Client: The target is Ant19, from Streptomyces: MTDNLAAQSPSTSGDAEAAAEVVRRIWAQVLEVSPDSVDVHHSDFFEMGGYSLLALQAIGRILAEYGVDEVEAVEWEGELLNRLFENATPMTQAEFLAEKGCGTPSAANSTHV

The starting minibinder is: PLSEEEFEEQVKEWLEETVERVRRAVSDPEIAKRIIAKAKEIAKKMMKHFKRMLAKRKAKAKKNQ

In silico complex, binder last:
Amino acid sequence: MTDNLAAQSPSTSGDAEAAAEVVRRIWAQVLEVSPDSVDVHHSDFFEMGGYSLLALQAIGRILAEYGVDEVEAVEWEGELLNRLFENATPMTQAEFLAEKGCGTPSAANSTHV
Amino acid sequence: PLSEEEFEEQVKEWLEETVERVRRAVSDPEIAKRIIAKAKEIAKKMMKHFKRMLAKRKAKAKKNQ
Repeated sequence: MTDNLAAQSPSTSGDAEAAAEVVRRIWAQVLEVSPDSVDVHHSDFFEMGGYSLLALQAIGRILAEYGVDEVEAVEWEGELLNRLFENATPMTQAEFLAEKGCGTPSAANSTHV
Repeated sequence: PLSEEEFEEQVKEWLEETVERVRRAVSDPEIAKRIIAKAKEIAKKMMKHFKRMLAKRKAKAKKNQ
């Protein structure tokens, strides 16, 4: 009946992968580069010309995508930046967001066009 | 190009704005104090990281001479 367990070892990184795409797009916006130039595993925000205040701008846009309330946003901004100082890739931010249950954006769902 | 002094001023402005956001959103003064203390620690790390970035860029420019 349930004999496909080998196929059932999916990565729990699906939430992180969804968040990484959000992060990549927003990093591209604040750094003024093509999203295709941002590698979620290897691109370093500070080596691409970023600095920590610009990172805070990106973080603010990311948290707005997830509808994080103002108090949580202030607290999460600090931790997200703190983790970037240790590893400045989009995946670092995506993993934090996934840990908080924020894989898919919860921002206002607009009607389809 | 952003000087160290200009960056420090921007960090101070960010911290002042953050304090205002916390005071507006958090009514419990003990909770607000803890969040503000964390923001002050982040500001110190931002300054430290910026100085490291400037030193790294200065070393890279010297290597290209």

How does it sit?

Consultant: All structures and binding changes here are computed, not measured. Two binder helices lie across a largely helical target surface. From the first, F7, Q10 and W14 meet target L53, while R21 and R24 form salt bridges with target E77 and E70. From the second, M46 nestles among target S52, L53, L56, L81 and F85, K45 hydrogen-bonds to target N82, and H49 rests against target F46 and F85.

Client: Is F7L/V22A/V26S predicted to disrupt association?

Consultant: Yes, severely. Binder F7 covers target Y51 and L53, while the valines touch target V74 and V71. All three replacements remove hydrophobic surface, and the design has no reliable placement.

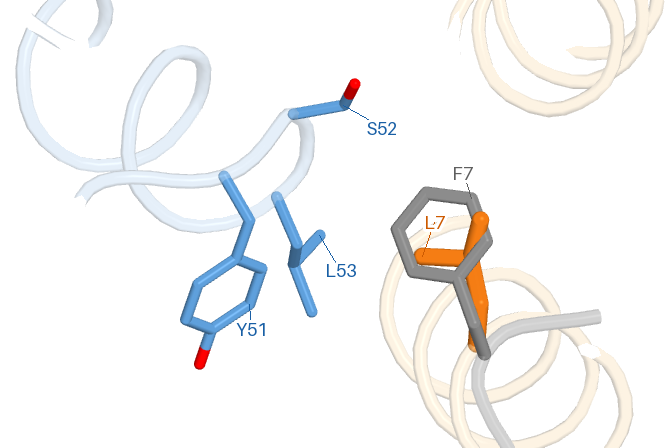
F7L beside target Y51, S52 and L53, with the old side chain gray, the new one orange and the target's residues blue. Throughout, dashed lines are the polar contacts of just the one model drawn; the text counts only contacts that most of the models share.

Client: With F7L alone, do we lose predicted affinity?

Consultant: Yes, it falls sharply, again without a dependable docking. This design seems to need the broad ring against target Y51 and L53.

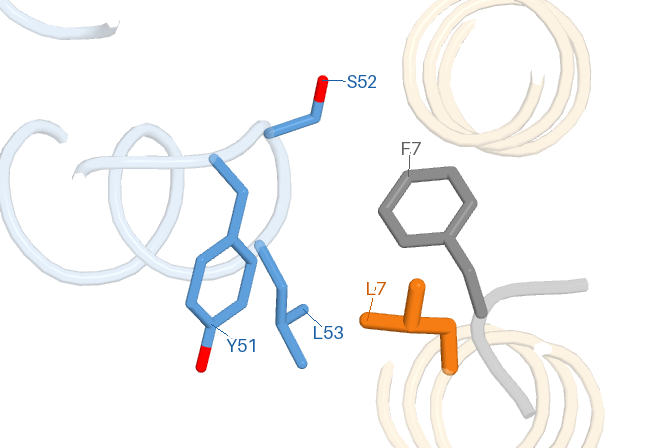
F7L beside target Y51, S52 and L53.

Client: What is the predicted net effect of F7M/R21Q/K56I?

Consultant: A loss in binding. M7 keeps target L53 but trades Y51 for S52. The other replacements remove the positive charges pairing with target E77 and E47, so several losses may contribute.

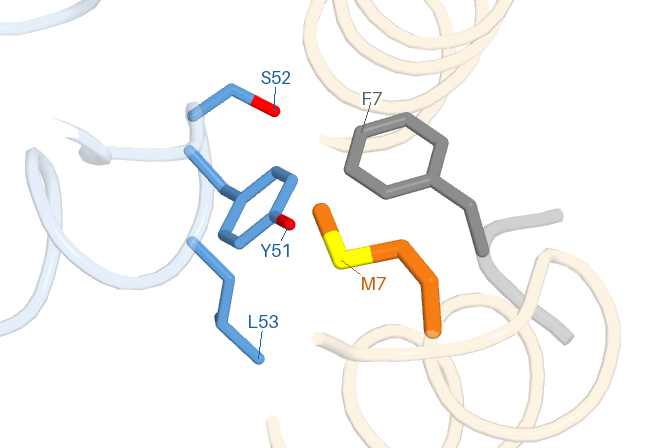
F7M near target Y51, S52 and L53.

Client: Briefly, what is the expected consequence of F7Y/R21G/A25N/K45R?

Consultant: Steep decline. No trustworthy arrangement emerges. Glycine removes the salt bridge to target E77 and may weaken the helix, but no replacement can be singled out.

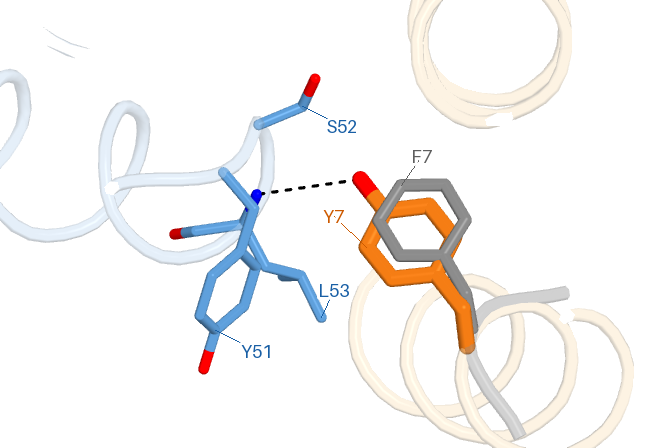
F7Y near target Y51, S52 and L53.

Client: Is H49W predicted to bind better, worse or the same?

Consultant: Much worse. Histidine fits against target F46 and F85, whereas tryptophan leaves the binder's position uncertain. Its double ring may be too large there.

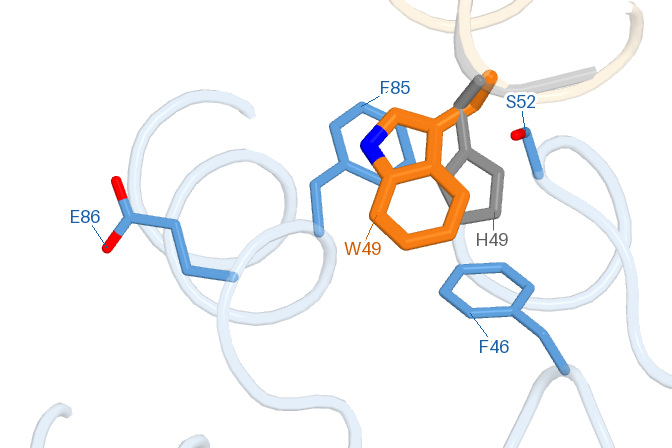
H49W with target F46, S52, F85 and E86.

Client: How should E9R/K45L/M46L rank in predicted binding?

Consultant: Above the start, so it becomes the working design. L45 gives up lysine's hydrogen bond to target N82 but still lies against N82 and F85, plausibly suiting that ring better than a charged residue. L46 retains target S52, L53, L56 and L81 and adds a backbone hydrogen bond to S52. R9 has no lasting contact, and binder R21 shifts from target E77 to E70.

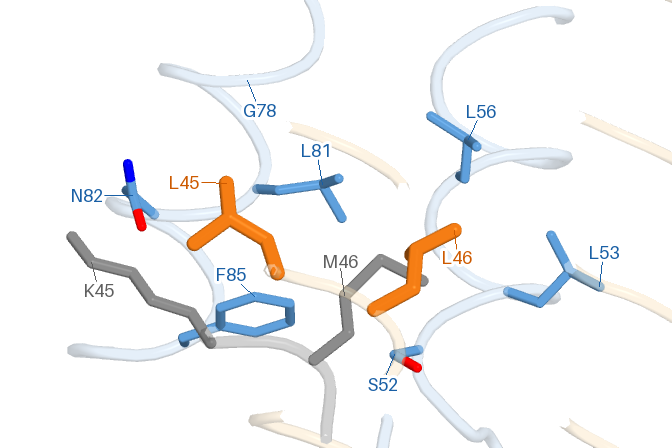
M46L and K45L among target S52, L53, L56, L81, N82 and F85.

Client: Is R21H/H49V/R57I expected to disrupt association?

Consultant: Yes, badly, leaving no credible placement. The original side chains supply a salt bridge to target E70, a ring against target F46 and F85, and a hydrogen bond to that F46's backbone. Any of these losses could matter.

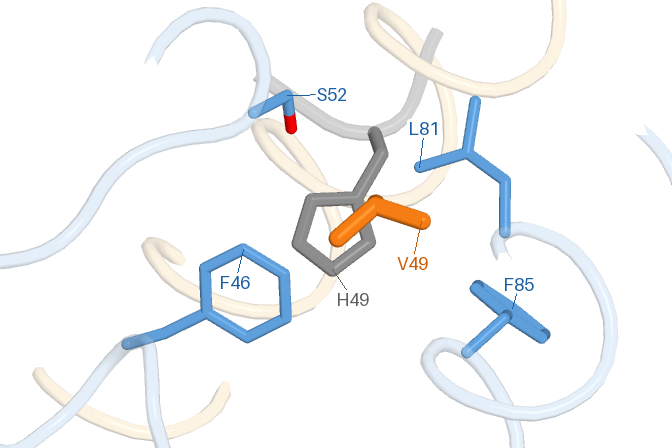
H49V with target F46, S52, L81 and F85.

Client: If we make L45Q, do we lose affinity?

Consultant: Yes, predicted affinity falls. Leucine lies against target N82 and F85, while glutamine only grazes N82. Nonpolar cover for F85 appears useful.

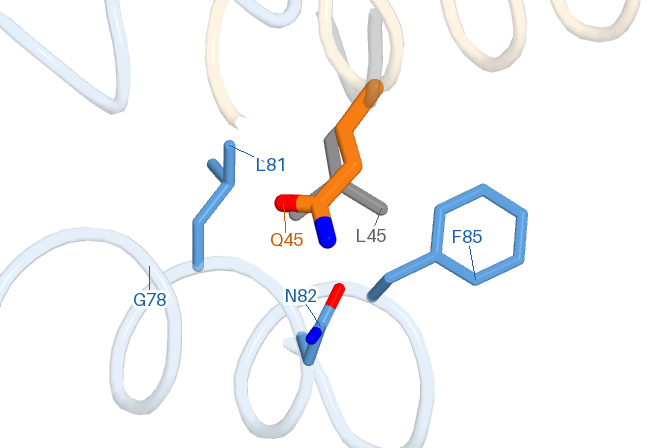
L45Q beside target G78, L81, N82 and F85.

Client: What net effect does L2V/V22I/F50Y have?

Consultant: Essentially none is predicted, so the working design stays. V2 lets go of target Y51, but Y50 still meets it, and I22 touches target V71 as valine does.

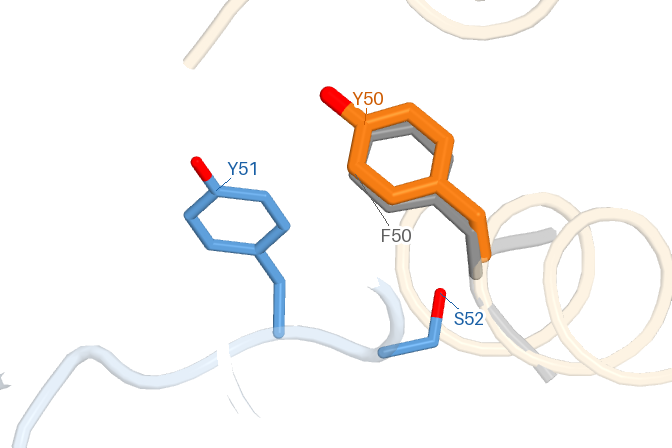
F50Y beside target Y51 and S52.

Client: In a word or two, what is the forecast for Q10Y?

Consultant: Marked decline. Tyrosine presses on target L53, which glutamine only skims, but binder W14 loses L53 and binder F50 loses target Y51. The added bulk may displace useful contacts.

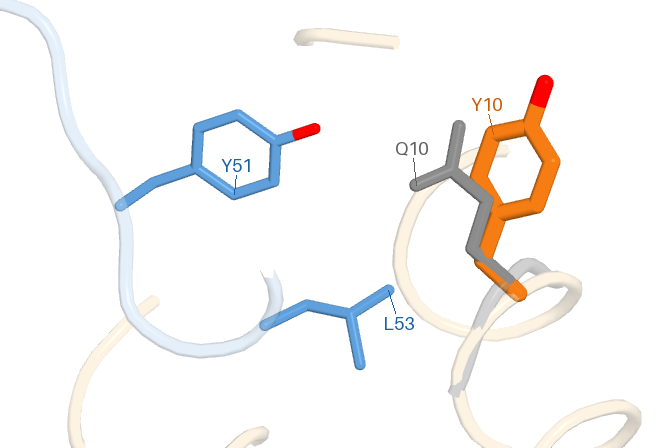
Q10Y beside target Y51 and L53.

Client: Is L46M better, worse or the same as the working design?

Consultant: Worse, by prediction. Methionine keeps the backbone hydrogen bond to target S52 but loses target L81. Branched leucine probably fills this hydrophobic site better, and this reversal suggests it contributes to the earlier gain.

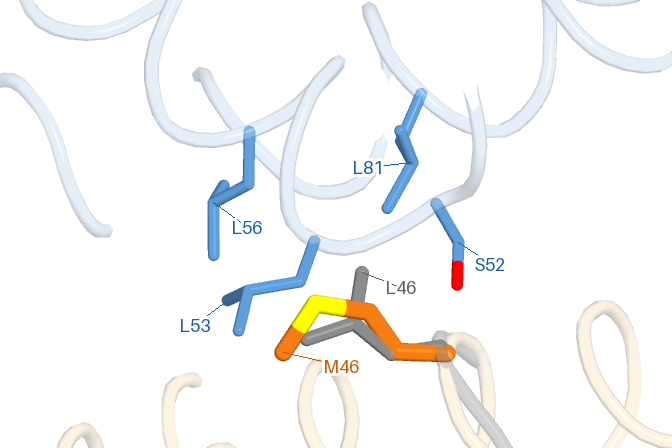
L46M among target S52, L53, L56 and L81.

Client: Where does R57Q rank?

Consultant: About level in predicted binding, and it is not kept. Glutamine loses the hydrogen bond to the backbone of target F46, which therefore seems dispensable.

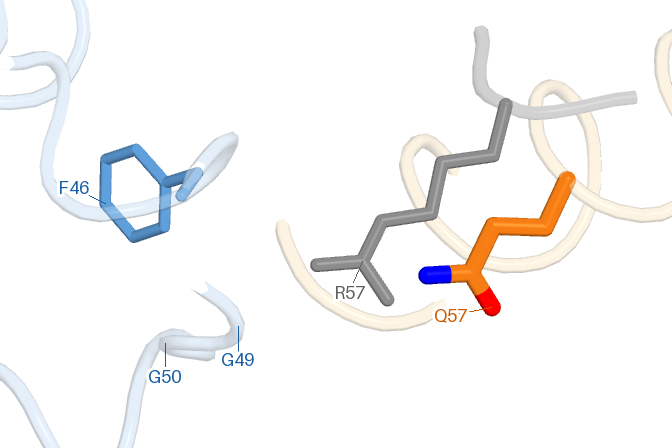
R57Q near target F46, G49 and G50.

Client: Does F50H disrupt association?

Consultant: No, predicted association is about unchanged, and F50 stays. Histidine only brushes target Y51 and S52, so phenylalanine's closer contact with Y51 apparently adds little.

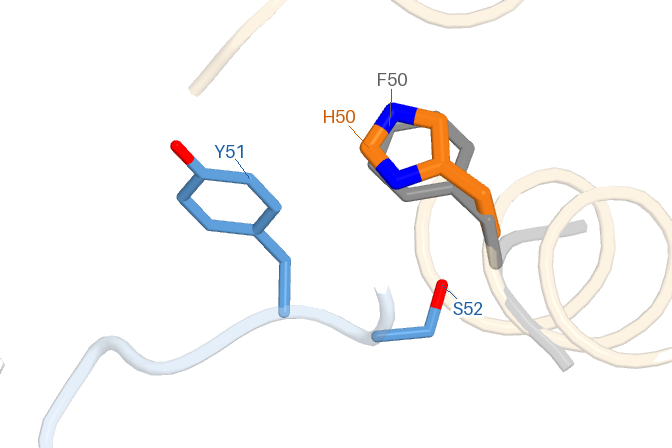
F50H beside target Y51 and S52.

Client: Do we lose affinity with L2P?

Consultant: No, we are predicted to gain it, making this the working design. Proline touches target Y51 just as leucine does, and binder Q10 regains target L53. Its rigid ring may steady the loop against the tyrosine.

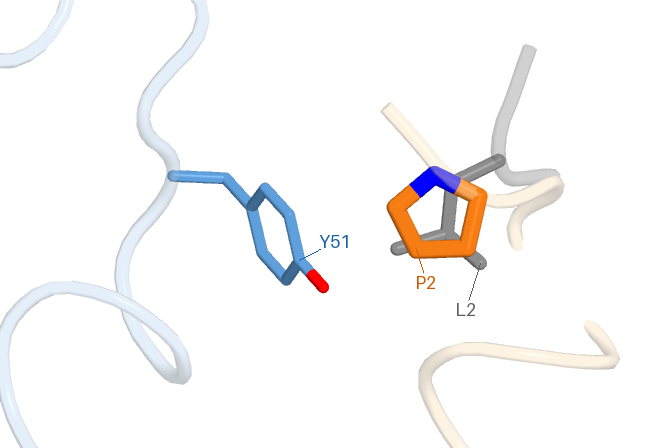
L2P beside target Y51.

Client: What is the net effect of K38H/I42L/L45Y?

Consultant: A large predicted loss. H38 moves from target E75 to V74, and L42 loses target V74 and E77. Y45 gains a hydrogen bond to target N82 but loses L81, while binder R21 loses its salt bridge to target E70. The new bond apparently cannot compensate.

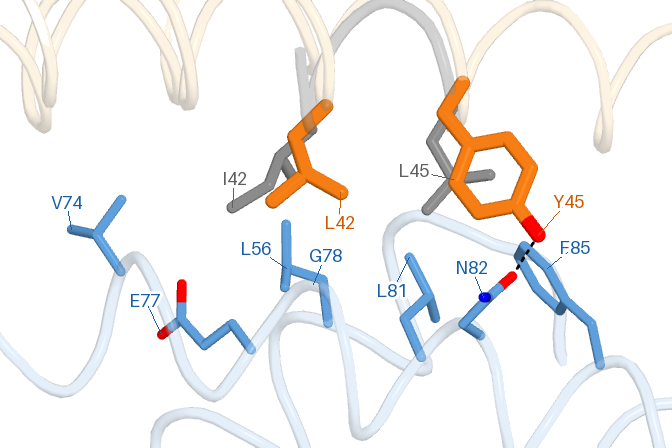
I42L and L45Y with target L56, V74, E77, G78, L81, N82 and F85.

Client: How would you sum up the prediction for P1A/A25Y/L45F?

Consultant: Sharp decline. A1 loses proline's contact with target Y51, Y25 finds no steady partner, and F45 meets target L81, N82 and F85 as leucine does. These contacts hardly explain so large a drop.

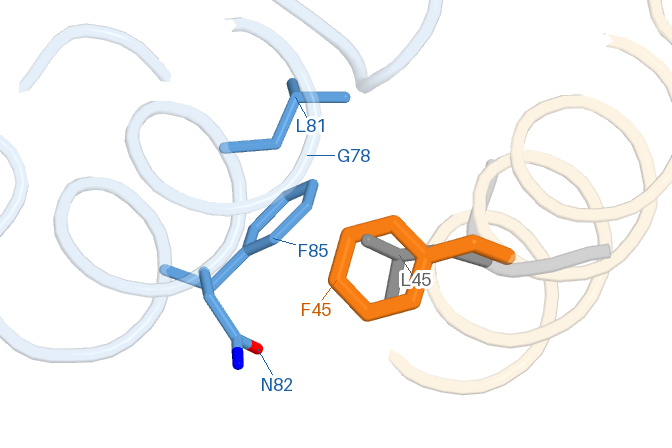
L45F beside target G78, L81, N82 and F85.

Client: Is F7L/I31R/I35L better, worse or the same?

Consultant: Better in predicted binding, and it becomes the working design. L7 now holds target Y51 and L53, so the cost of losing the ring evidently depends on the surrounding sequence. R31 brings a positive charge near target E75, and L35 touches both V74 and E75, where isoleucine meets only V74. No replacement earns the credit alone.

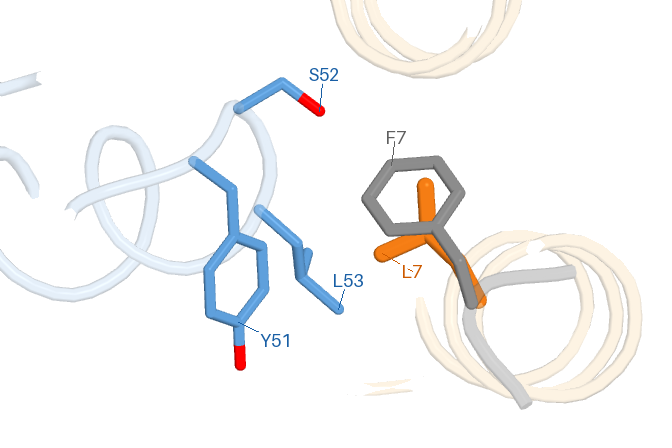
F7L beside target Y51, S52 and L53.

Client: How does Q10W/V26I/H49Y rank?

Consultant: Below the working design in predicted binding. W10 keeps target L53 and I26 meets target V71 more firmly. Y49 leaves target F46 for L81 and N82, hydrogen-bonding to N82 and keeping F85. Larger rings at binder 10 and 49 may again fit poorly.

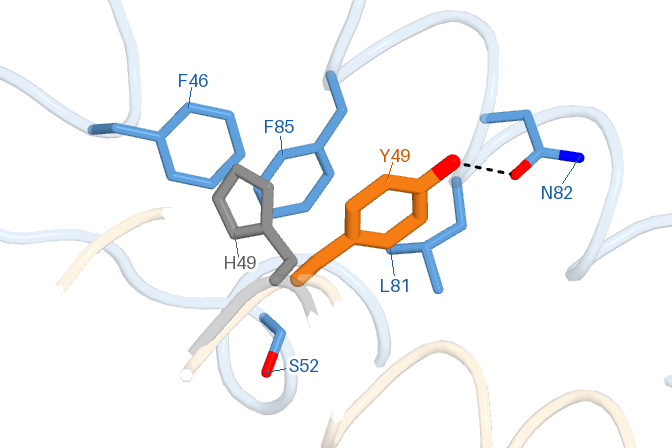
H49Y with target F46, S52, L81, N82 and F85.

Client: Does E5P/W14L/K44R/K48D disrupt association?

Consultant: No, association is predicted to strengthen, and this becomes the working design. L14 only lightly touches target L53 and L56, whereas tryptophan rests on L56. The other positions make no steady target contact before or after, so the contacts leave the gain unexplained.

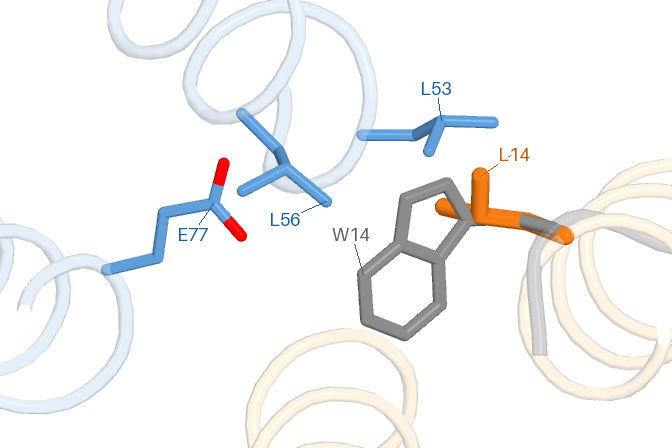
W14L near target L53, L56 and E77.

Client: Which design is best overall?

Consultant: That last one, predicted to bind far better than the start, with a confidently modelled interface: PPSEPELERQVKELLEETVERVRRAVSDPERAKRLIAKAKEIARLLMDHFKRMLAKRKAKAKKNQ

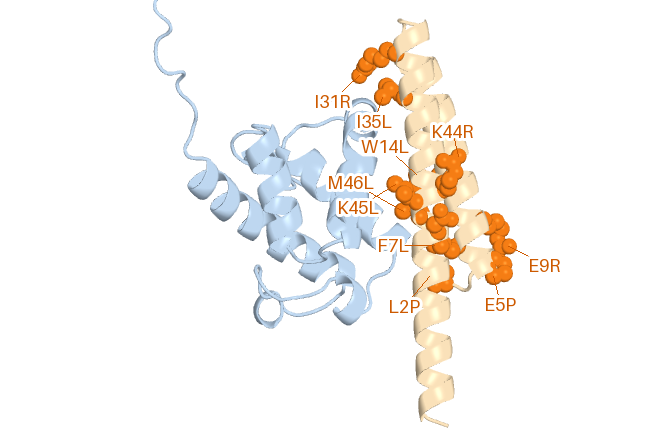
The final complex, with the target pale blue, the binder pale orange and side chains that differ from the start as orange spheres.

Client: What does this target want from a binder?

Consultant: The predictions favor a hydrophobic core, with binder L46 among target S52, L53, L56 and L81, I42 against target L56, E77 and G78, and leucine rather than glutamine at binder 45, beside target N82. They favor a modest ring, H49, against target F46 and F85. Target Y51 is covered by binder P1, P2, L7, F50 and M53, with proline preferred to leucine at 2 and some freedom at 50. At the acidic end, the best design pairs binder R21 and R31 with target E70 and E75, with L35 against target V74.

The predictions discourage bulky aromatics at binder 10 and 49, methionine at 46, and shrinking F7 on its own in the starting sequence.